What a small helical binder needs against TsaE from Candidatus Marinimicrobia

The binder covers a patch of its target where a loop rich in greasy and hydroxyl-bearing side chains runs into a strand, with an acidic helix and an arginine-bearing loop alongside. The target is TsaE, the tRNA threonylcarbamoyladenosine biosynthesis protein from Candidatus Marinimicrobia, and the sequence shown may be one domain of it. Everything said here about binding, structures and outcomes alike, comes from computation and not from measurement.

The target sequence: MSISQPAIGEAEIVTLSAEETFNEGKNFASRLNGGEVIALVGELGAGKTVFTKGLCKGLDVKNPVISPTFTIANEYDADFKIYHFDAYRLSGSEDAAAIGIEDYMMGDGVCIIEWADKVKEIIPEDAMWIYFRHDEDRETGRILRIVSAGDS

The starting binder, a minibinder of 89 residues: GFDAAMRELKELAEEYFYDDNASDEVLDELIDLFFYAFEEYGEDRVRREFYAFIDSLGDSDLEKFAKLNSRLIYKIVLSRFRRWRAARQ

Predicted structure:
């Protein structure tokens, strides 16, 4: 059987707390083998960084995991490199090109990109997209919509 | 002069990366000073001095963070500067 692209699909997950969002990140880590691009989209405070902390915990990252919102990037060490980018302050794909995000995405590490819609043009077709929004019915609730490239 | 400009540039870079409350105003000042320095002293000279500053930082987690992000900001600013100059022609 040939290696196939991940299946095209949408899954919607409701979380009731930051702890549940963290745990969804931790569970998501089992899907990663290195080389993946994970694009995170959502308003400030919608859970992107909490999810990322969970994901890094699931990958046994020992480094402090913090949002690079006021800067651009962090690196973490696991079985593979994890590059954690925040595109909030980038003006668009030209800034992303200048810092060479595409080279990171072509490597064997995992790239986690917050505010990825700001640089959508450079995100590869096989990236996993996760959309975070607040749950209108629950103050601490979040809704995560996970969209991945299809299986062929 | 060059030394004074580079000292101010290094101070702004440190303020931006080490202050949790760093603002868009600090970033704007940093970008403006880079543009001035590139125009007045040339890209190669500014690059050498700024990367020497980056390489002088230690290896704590905060310093590793500052090194990485200083390199990335430099690349963004240089790209913006080159586009700005090209647009004037």

On the target, the loop spans roughly N63 to I72, the strand A73 to E75, the second loop R89 to S91, and the helix E94 to Y104. The binder meets them mostly with its helix 4. There F65, L68, N69, L72, I73 and I76 lie over the loop, the strand and I99, while R80 and R83 form salt bridges with D95 and with E94 and D95. From elsewhere in the binder, Y16 reaches F70 and D24 pairs with R89. In each trial below, replacements are made in the best design so far, called the reference, and a variant becomes the new reference only if it is predicted to do better.

True or false: relative to the reference, R80K would favor binding to the target? False; it is predicted to disfavor binding, and the reference stays. R80, near the end of the binder's helix 4, forms a salt bridge with the target's D95. With K80 the model does not settle on a placement, so no new contact can be read. Lysine keeps the positive charge, so charge alone is apparently not enough; arginine's larger charged group may suit D95 better.

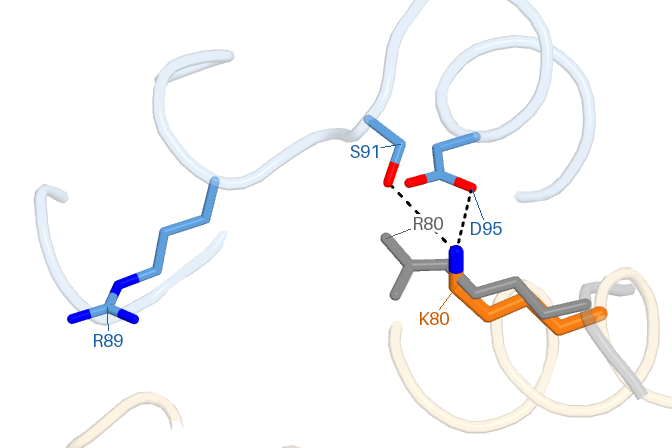
Close-up of R80K, with the old side chain in gray, the new one in orange and target residues R89, S91 and D95 in blue. Only one of the repeated predictions is pictured each time, with dashes for its possible hydrogen bonds; only those that persist from model to model count as bonds in the text.

May I ask whether the Y16K + L72F variant binds the target less or more avidly than the reference? Less avidly, by the prediction, so the reference is kept. Y16 on the binder's helix 1 rests against the target's F70 and hydrogen-bonds to its backbone; L72 on helix 4 sits against I72 and I99. Neither new side chain has a dependable position. Lysine puts a charge beside greasy F70, which may hurt, but the two replacements cannot be judged apart.

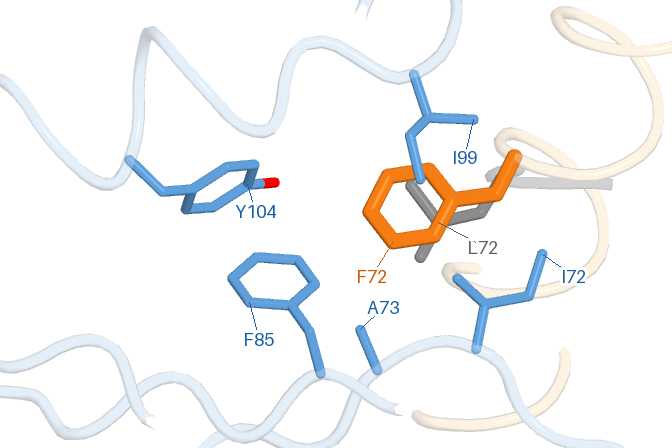
Close-up of L72F, with target residues I72, A73, F85, I99 and Y104.

How does the F65H variant fare against the target compared with the reference? Far better, by the prediction, and it becomes the new reference. F65, early in the binder's helix 4, lies against the target's T71 and N74. H65 still touches T71 and now hydrogen-bonds to it, although the binder's I76 loses its contact with I72. Histidine can offer T71 a polar partner, which phenylalanine cannot, and that probably helps.

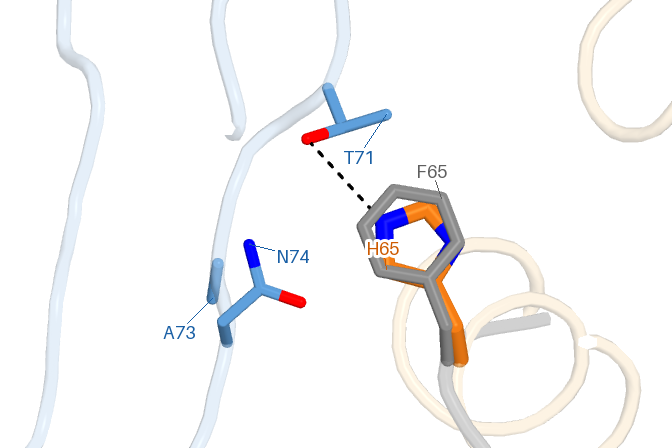
Close-up of F65H, with target residues T71, A73 and N74.

True or false: H65F + L72Y + I76A, made together, would favor binding relative to the reference? False; the variant is expected to be far worse, and the reference stands. H65 holds its hydrogen bond to the target's T71, L72 covers I72 and I99, and I76 covers D95 and I99. None of the three new side chains is placed with confidence. The first replacement gives up the polar group facing T71 and the last shrinks a greasy side chain, so either could contribute; the trial cannot say how much.

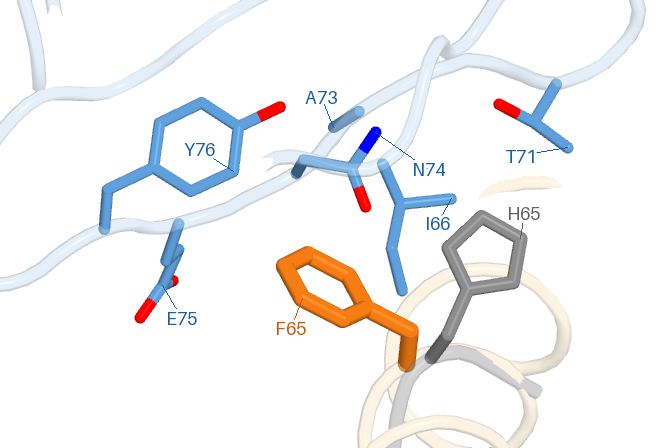
Close-up of H65F, laid onto the earlier design's pose, with target residues I66, T71, A73, N74, E75 and Y76.

Does the L68N + I73V variant bind less or more avidly than the reference? Less avidly, the model suggests, and it is not carried forward. On the binder's helix 4, L68 sits against the target's A73 and E75, and I73 against I72. N68 merely brushes A73, and V73 merely brushes I72. Both new side chains offer less greasy surface, a likely reason for the loss, though the share of each is unknown.

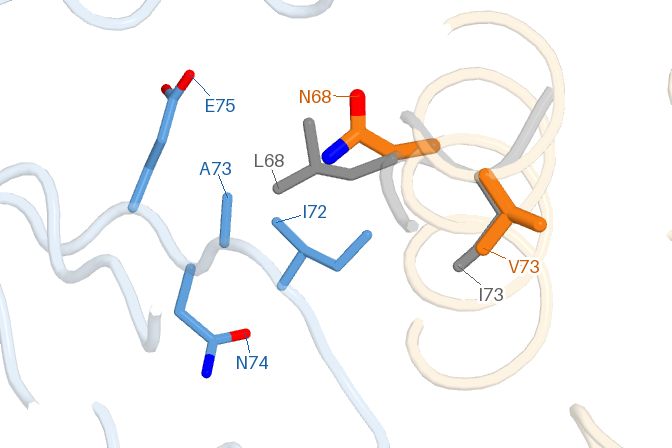
Close-up of L68N and I73V, with target residues I72, A73, N74 and E75.

Could you describe how L27F + L72F + R80I fares against the reference? Far worse, by the prediction, so the reference remains. L27, on the binder's helix 2, only grazes the target's R89, whereas L72 covers I72 and I99 and R80 is paired with D95. The model finds no reliable placement for the new side chains. Isoleucine has no charge to offer D95, a plausible part of the cost, but the other two replacements may matter as well.

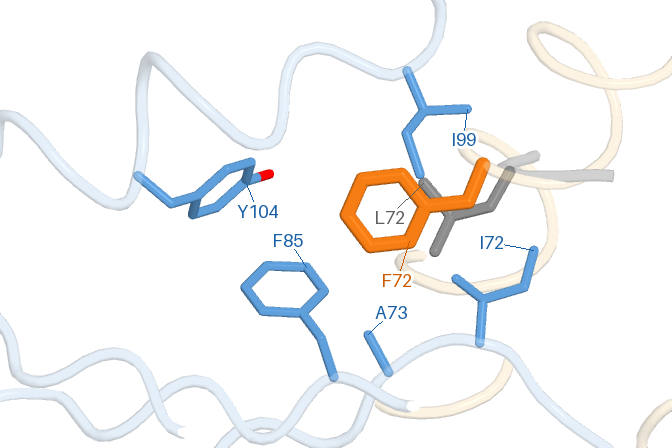
Close-up of L72F, with target residues I72, A73, F85, I99 and Y104.

True or false: N69Q would favor binding relative to the reference? False; binding is predicted to be about unaffected, and the reference is kept. N69, mid-helix 4 on the binder, hydrogen-bonds to the backbone of the target's I72 and A73. Q69 keeps both bonds and also touches F70. Glutamine carries the same amide on a longer side chain, which probably explains the near tie.

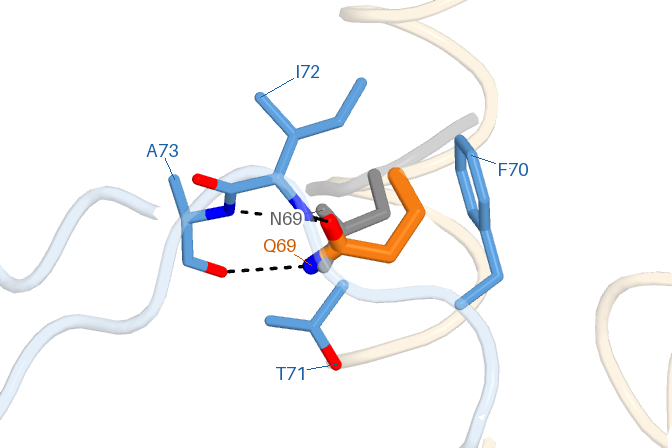
Close-up of N69Q, with target residues F70, T71, I72 and A73.

Is the R80A variant a less or a more avid binder than the reference? Less avid, by the prediction, and the reference holds. The binder's R80 loses its salt bridge with the target's D95, and A80 makes no lasting contact in its place. N69 gains a contact with T71, but this does not appear to compensate. Alanine is short and uncharged, so D95 is probably left without a partner here.

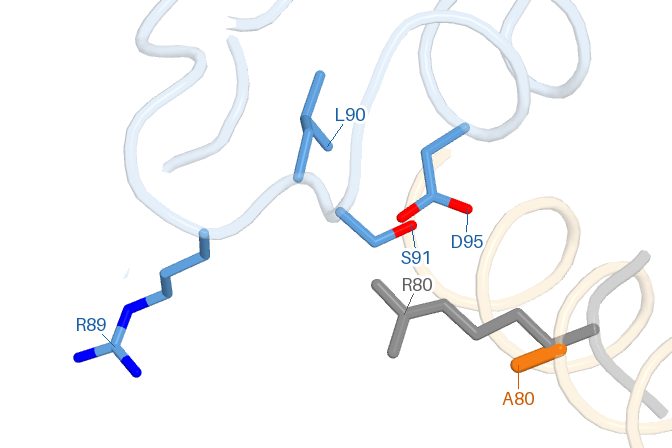
Close-up of R80A, with target residues R89, L90, S91 and D95.

How would you expect L68K + R80Q to fare compared with the reference? Far worse, according to the model, so nothing changes in the reference. The binder's L68 rests on the target's A73 and E75, and R80 pairs with D95. Neither K68 nor Q80 has a trustworthy position. Lysine trades a greasy side chain for a charged one, and glutamine gives up a charge; both may count, and the trial does not separate them.

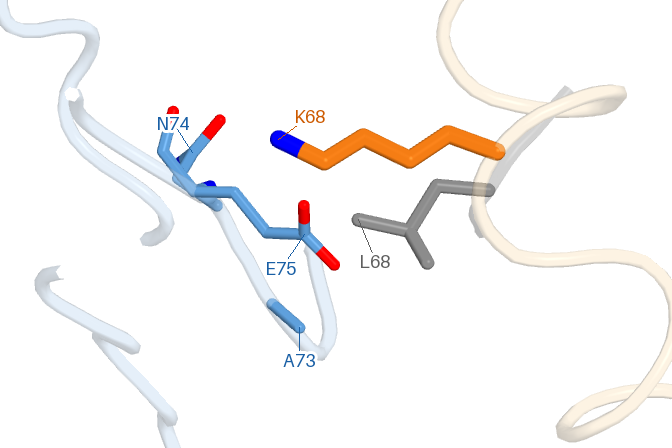
Close-up of L68K, laid onto the earlier design's pose, with target residues A73, N74 and E75.

True or false: K75T + I76F + R83K would favor binding relative to the reference? False; it is predicted to disfavor binding strongly, and the reference stays. All three sit on the binder's helix 4: K75 lies along the target's I99, I76 touches D95 and I99, and R83 forms salt bridges with E94 and D95. The replacements have no settled placement, so the contacts do not show which one does the harm.

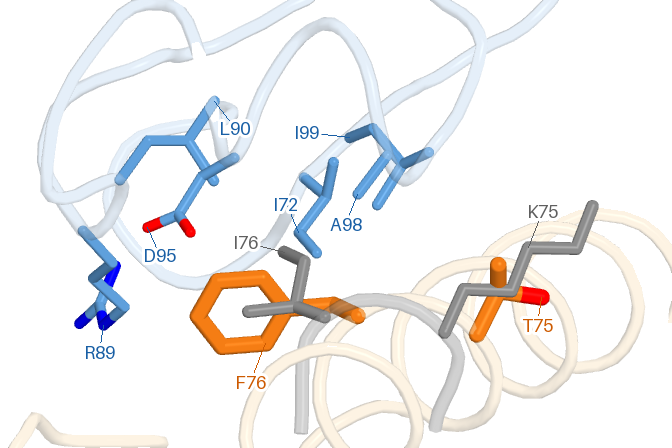
Close-up of I76F and K75T, with target residues I72, R89, L90, D95, A98 and I99.

Does D24T + L27A + R83N bind less or more avidly than the reference? Less avidly, by the prediction, and it is set aside. The binder's D24, on helix 2, goes from a salt bridge with the target's R89 to a glancing touch as T24. A27 grazes R89 much as L27 did. N83 keeps a hydrogen bond to E94, but R83's salt bridges with E94 and D95 are gone. The loss of charge at 24 and 83 is the likeliest reason, with the two unseparated.

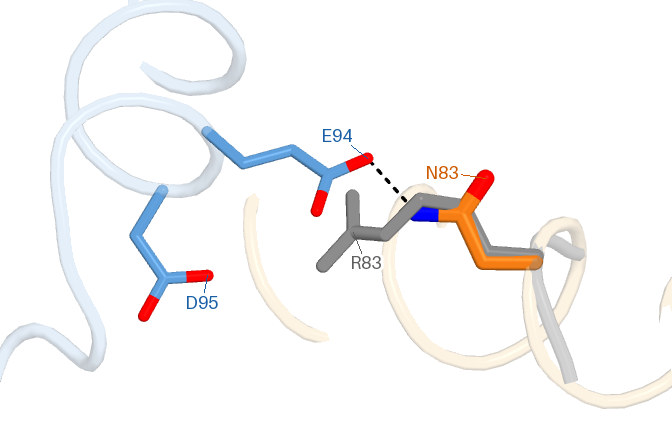
Close-up of R83N, with target residues E94 and D95.

How does L72V fare against the reference? Far worse, the prediction says, and the reference is unchanged. L72 sits in the middle of the binder's contact face, against the target's I72 and I99. V72 is not placed reliably. This replacement is alone, so the predicted cost belongs to it; valine is greasy too, but smaller, and may fill the space between I72 and I99 less well.

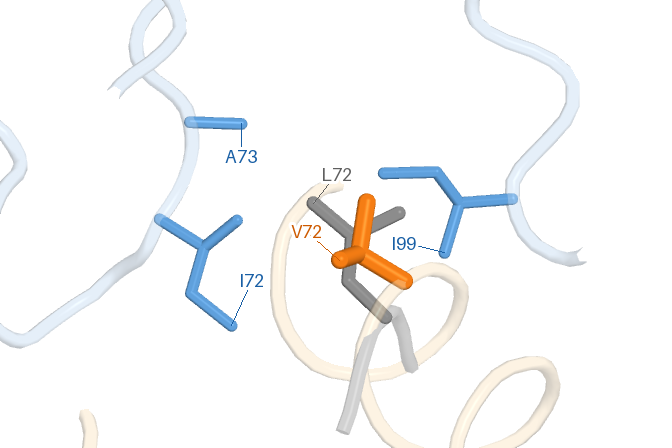
Close-up of L72V, with target residues I72, A73 and I99.

True or false: S23T would favor binding relative to the reference? False; binding is expected to be about the same, and the reference is retained. S23, in the loop after the binder's helix 1, makes no lasting contact with the target, and T23 only skims F70. So small a change in contact fits so small an effect.

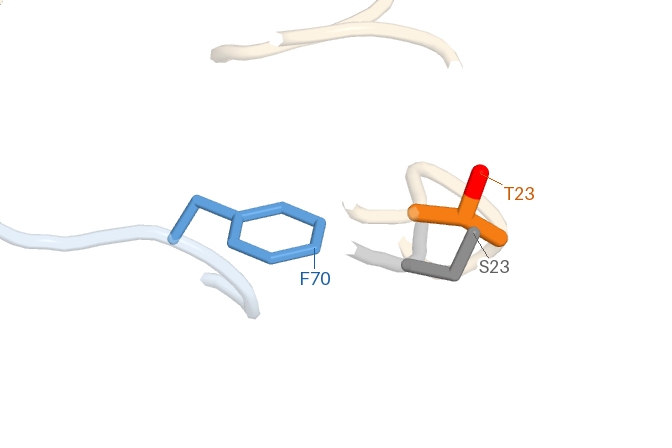
Close-up of S23T, with target residue F70.

May I ask whether A22G + I73W binds less or more avidly than the reference? More avidly, by the prediction, and it becomes the new reference. On the binder's helix 4, I73 touches the target's I72. W73 touches I72 and R89, and its side chain hydrogen-bonds to the backbone of F70. In the loop, G22 just grazes T69, where A22 made no lasting contact. D20 now meets P68, and H65 meets F70. Tryptophan's size and polar ring group probably help, but glycine's share is untested.

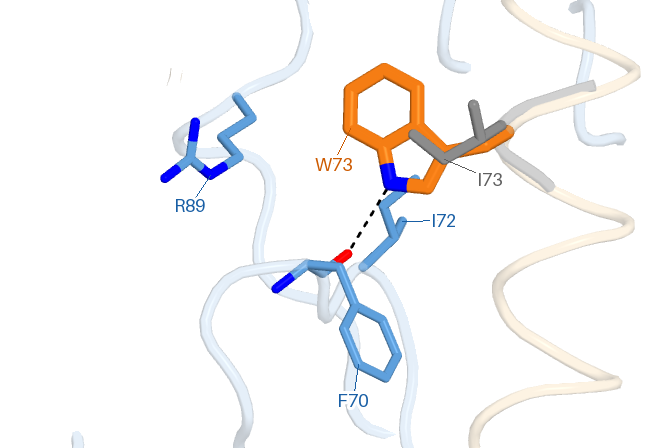
Close-up of I73W, with target residues F70, I72 and R89.

How does Y16L + S23T + S70M fare compared with the reference? Better, by the prediction, and it is carried forward as the new reference. The binder's L16 still rests on the target's F70, T23 brushes F70, and M70, like S70, has no lasting contact with the target. Around them L27 gains F70, N69 gains T71 and L72 gains A73, while H65 and N69 let go of F70. These exchanges do not clearly explain the gain, and no single replacement can claim it.

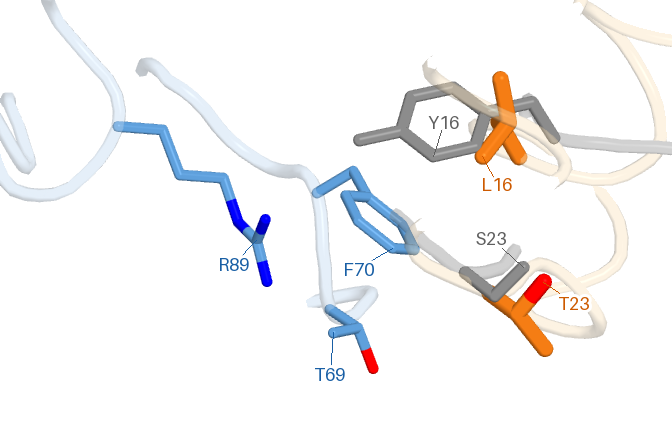
Close-up of Y16L and S23T, with target residues T69, F70 and R89.

True or false: in this new setting, N69Q would favor binding relative to the reference? False; binding is again predicted to be about unaffected, and the reference stays. The binder's Q69 keeps N69's contact with the target's T71 and its hydrogen bonds to the backbone of I72 and A73. Elsewhere D61 loses P64, L72 loses A73 and I76 loses I72, with little predicted effect. The shared amide is the likely reason for the tie.

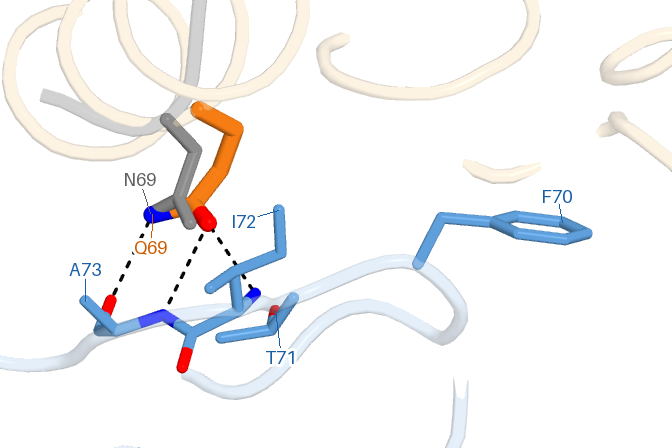
Close-up of N69Q, with target residues F70, T71, I72 and A73.

Is D20L + N69Q a less or a more avid binder than the reference? About equally avid, by the prediction, so the reference is kept. The binder's D20 touches the target's P68 and hydrogen-bonds to T69 and its backbone; L20 keeps only P68. Q69 again holds what N69 held, while D61 loses P64. Leucine's greasy contact with P68 may offset the lost hydrogen bonds.

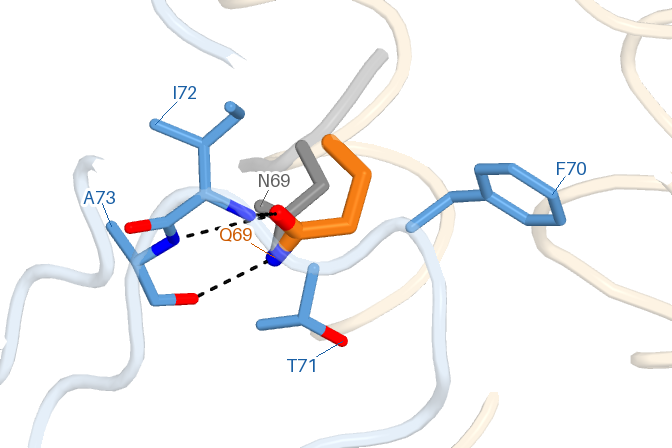
Close-up of N69Q, with target residues F70, T71, I72 and A73.

Could you say, briefly, how S79L + R80M fares against the reference? Far worse, by the prediction, and the reference stands. On the binder's helix 4, S79 skims the target's E94 and A98, while L79 leans on E94 and D95. M80 makes no lasting contact, so the salt bridge with D95 is gone, and D20 drops its hydrogen bonds to T69. Methionine has no charge to offer D95, which probably matters; the effect of L79 is not isolated.

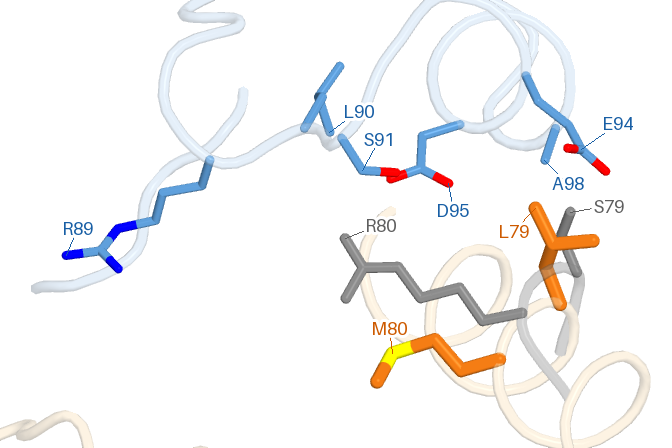
Close-up of S79L and R80M, with target residues R89, L90, S91, E94, D95 and A98.

The best design overall is therefore the one carrying F65H, A22G, I73W, Y16L, S23T and S70M, and it is predicted to be far better than the start.

The final binder: GFDAAMRELKELAEELFYDDNGTDEVLDELIDLFFYAFEEYGEDRVRREFYAFIDSLGDSDLEKHAKLNMRLWYKIVLSRFRRWRAARQ

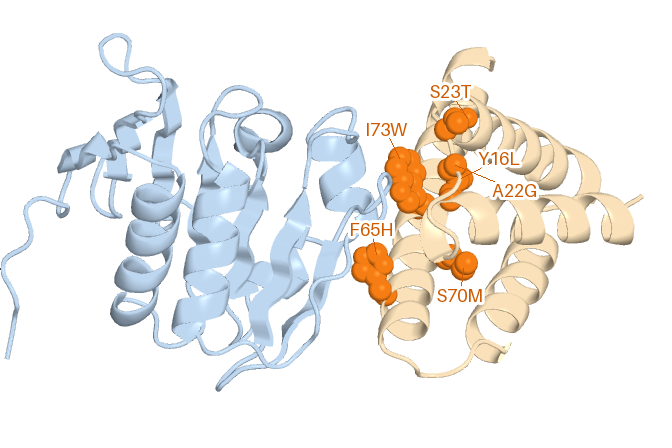
The whole final complex, with the target in pale blue, the binder in pale orange and the side chains that differ from the start as orange spheres.

What, then, does this target want from a binder? The predictions favor one long helix that is greasy in the middle and positively charged toward its end. At position 72, facing the target's I72 and I99, they favor leucine: valine alone is costly, and phenylalanine and tyrosine appear only in variants that do worse. Position 68, over A73, also seems to want a greasy side chain, and 76 seems to want isoleucine, though the evidence for both comes from combined replacements.

Position 65 favors histidine, which can hydrogen-bond to T71. Position 69 wants a side-chain amide for the backbone of I72 and A73, and asparagine and glutamine serve about equally. Position 73 appears to reward tryptophan, beside F70, I72 and R89. Position 16, against F70, accepts leucine, at least in company.

Position 80 wants arginine for D95; lysine and alanine each do worse alone, and no uncharged substitute does well in combination. Arginine at 83, facing E94, and aspartate at 24, facing R89, look worth keeping, with less certainty. Positions 20 and 23 seem forgiving. What to avoid, on these predictions, is trimming the greasy center, putting charge into it, or leaving the target's acidic helix without its arginine partners.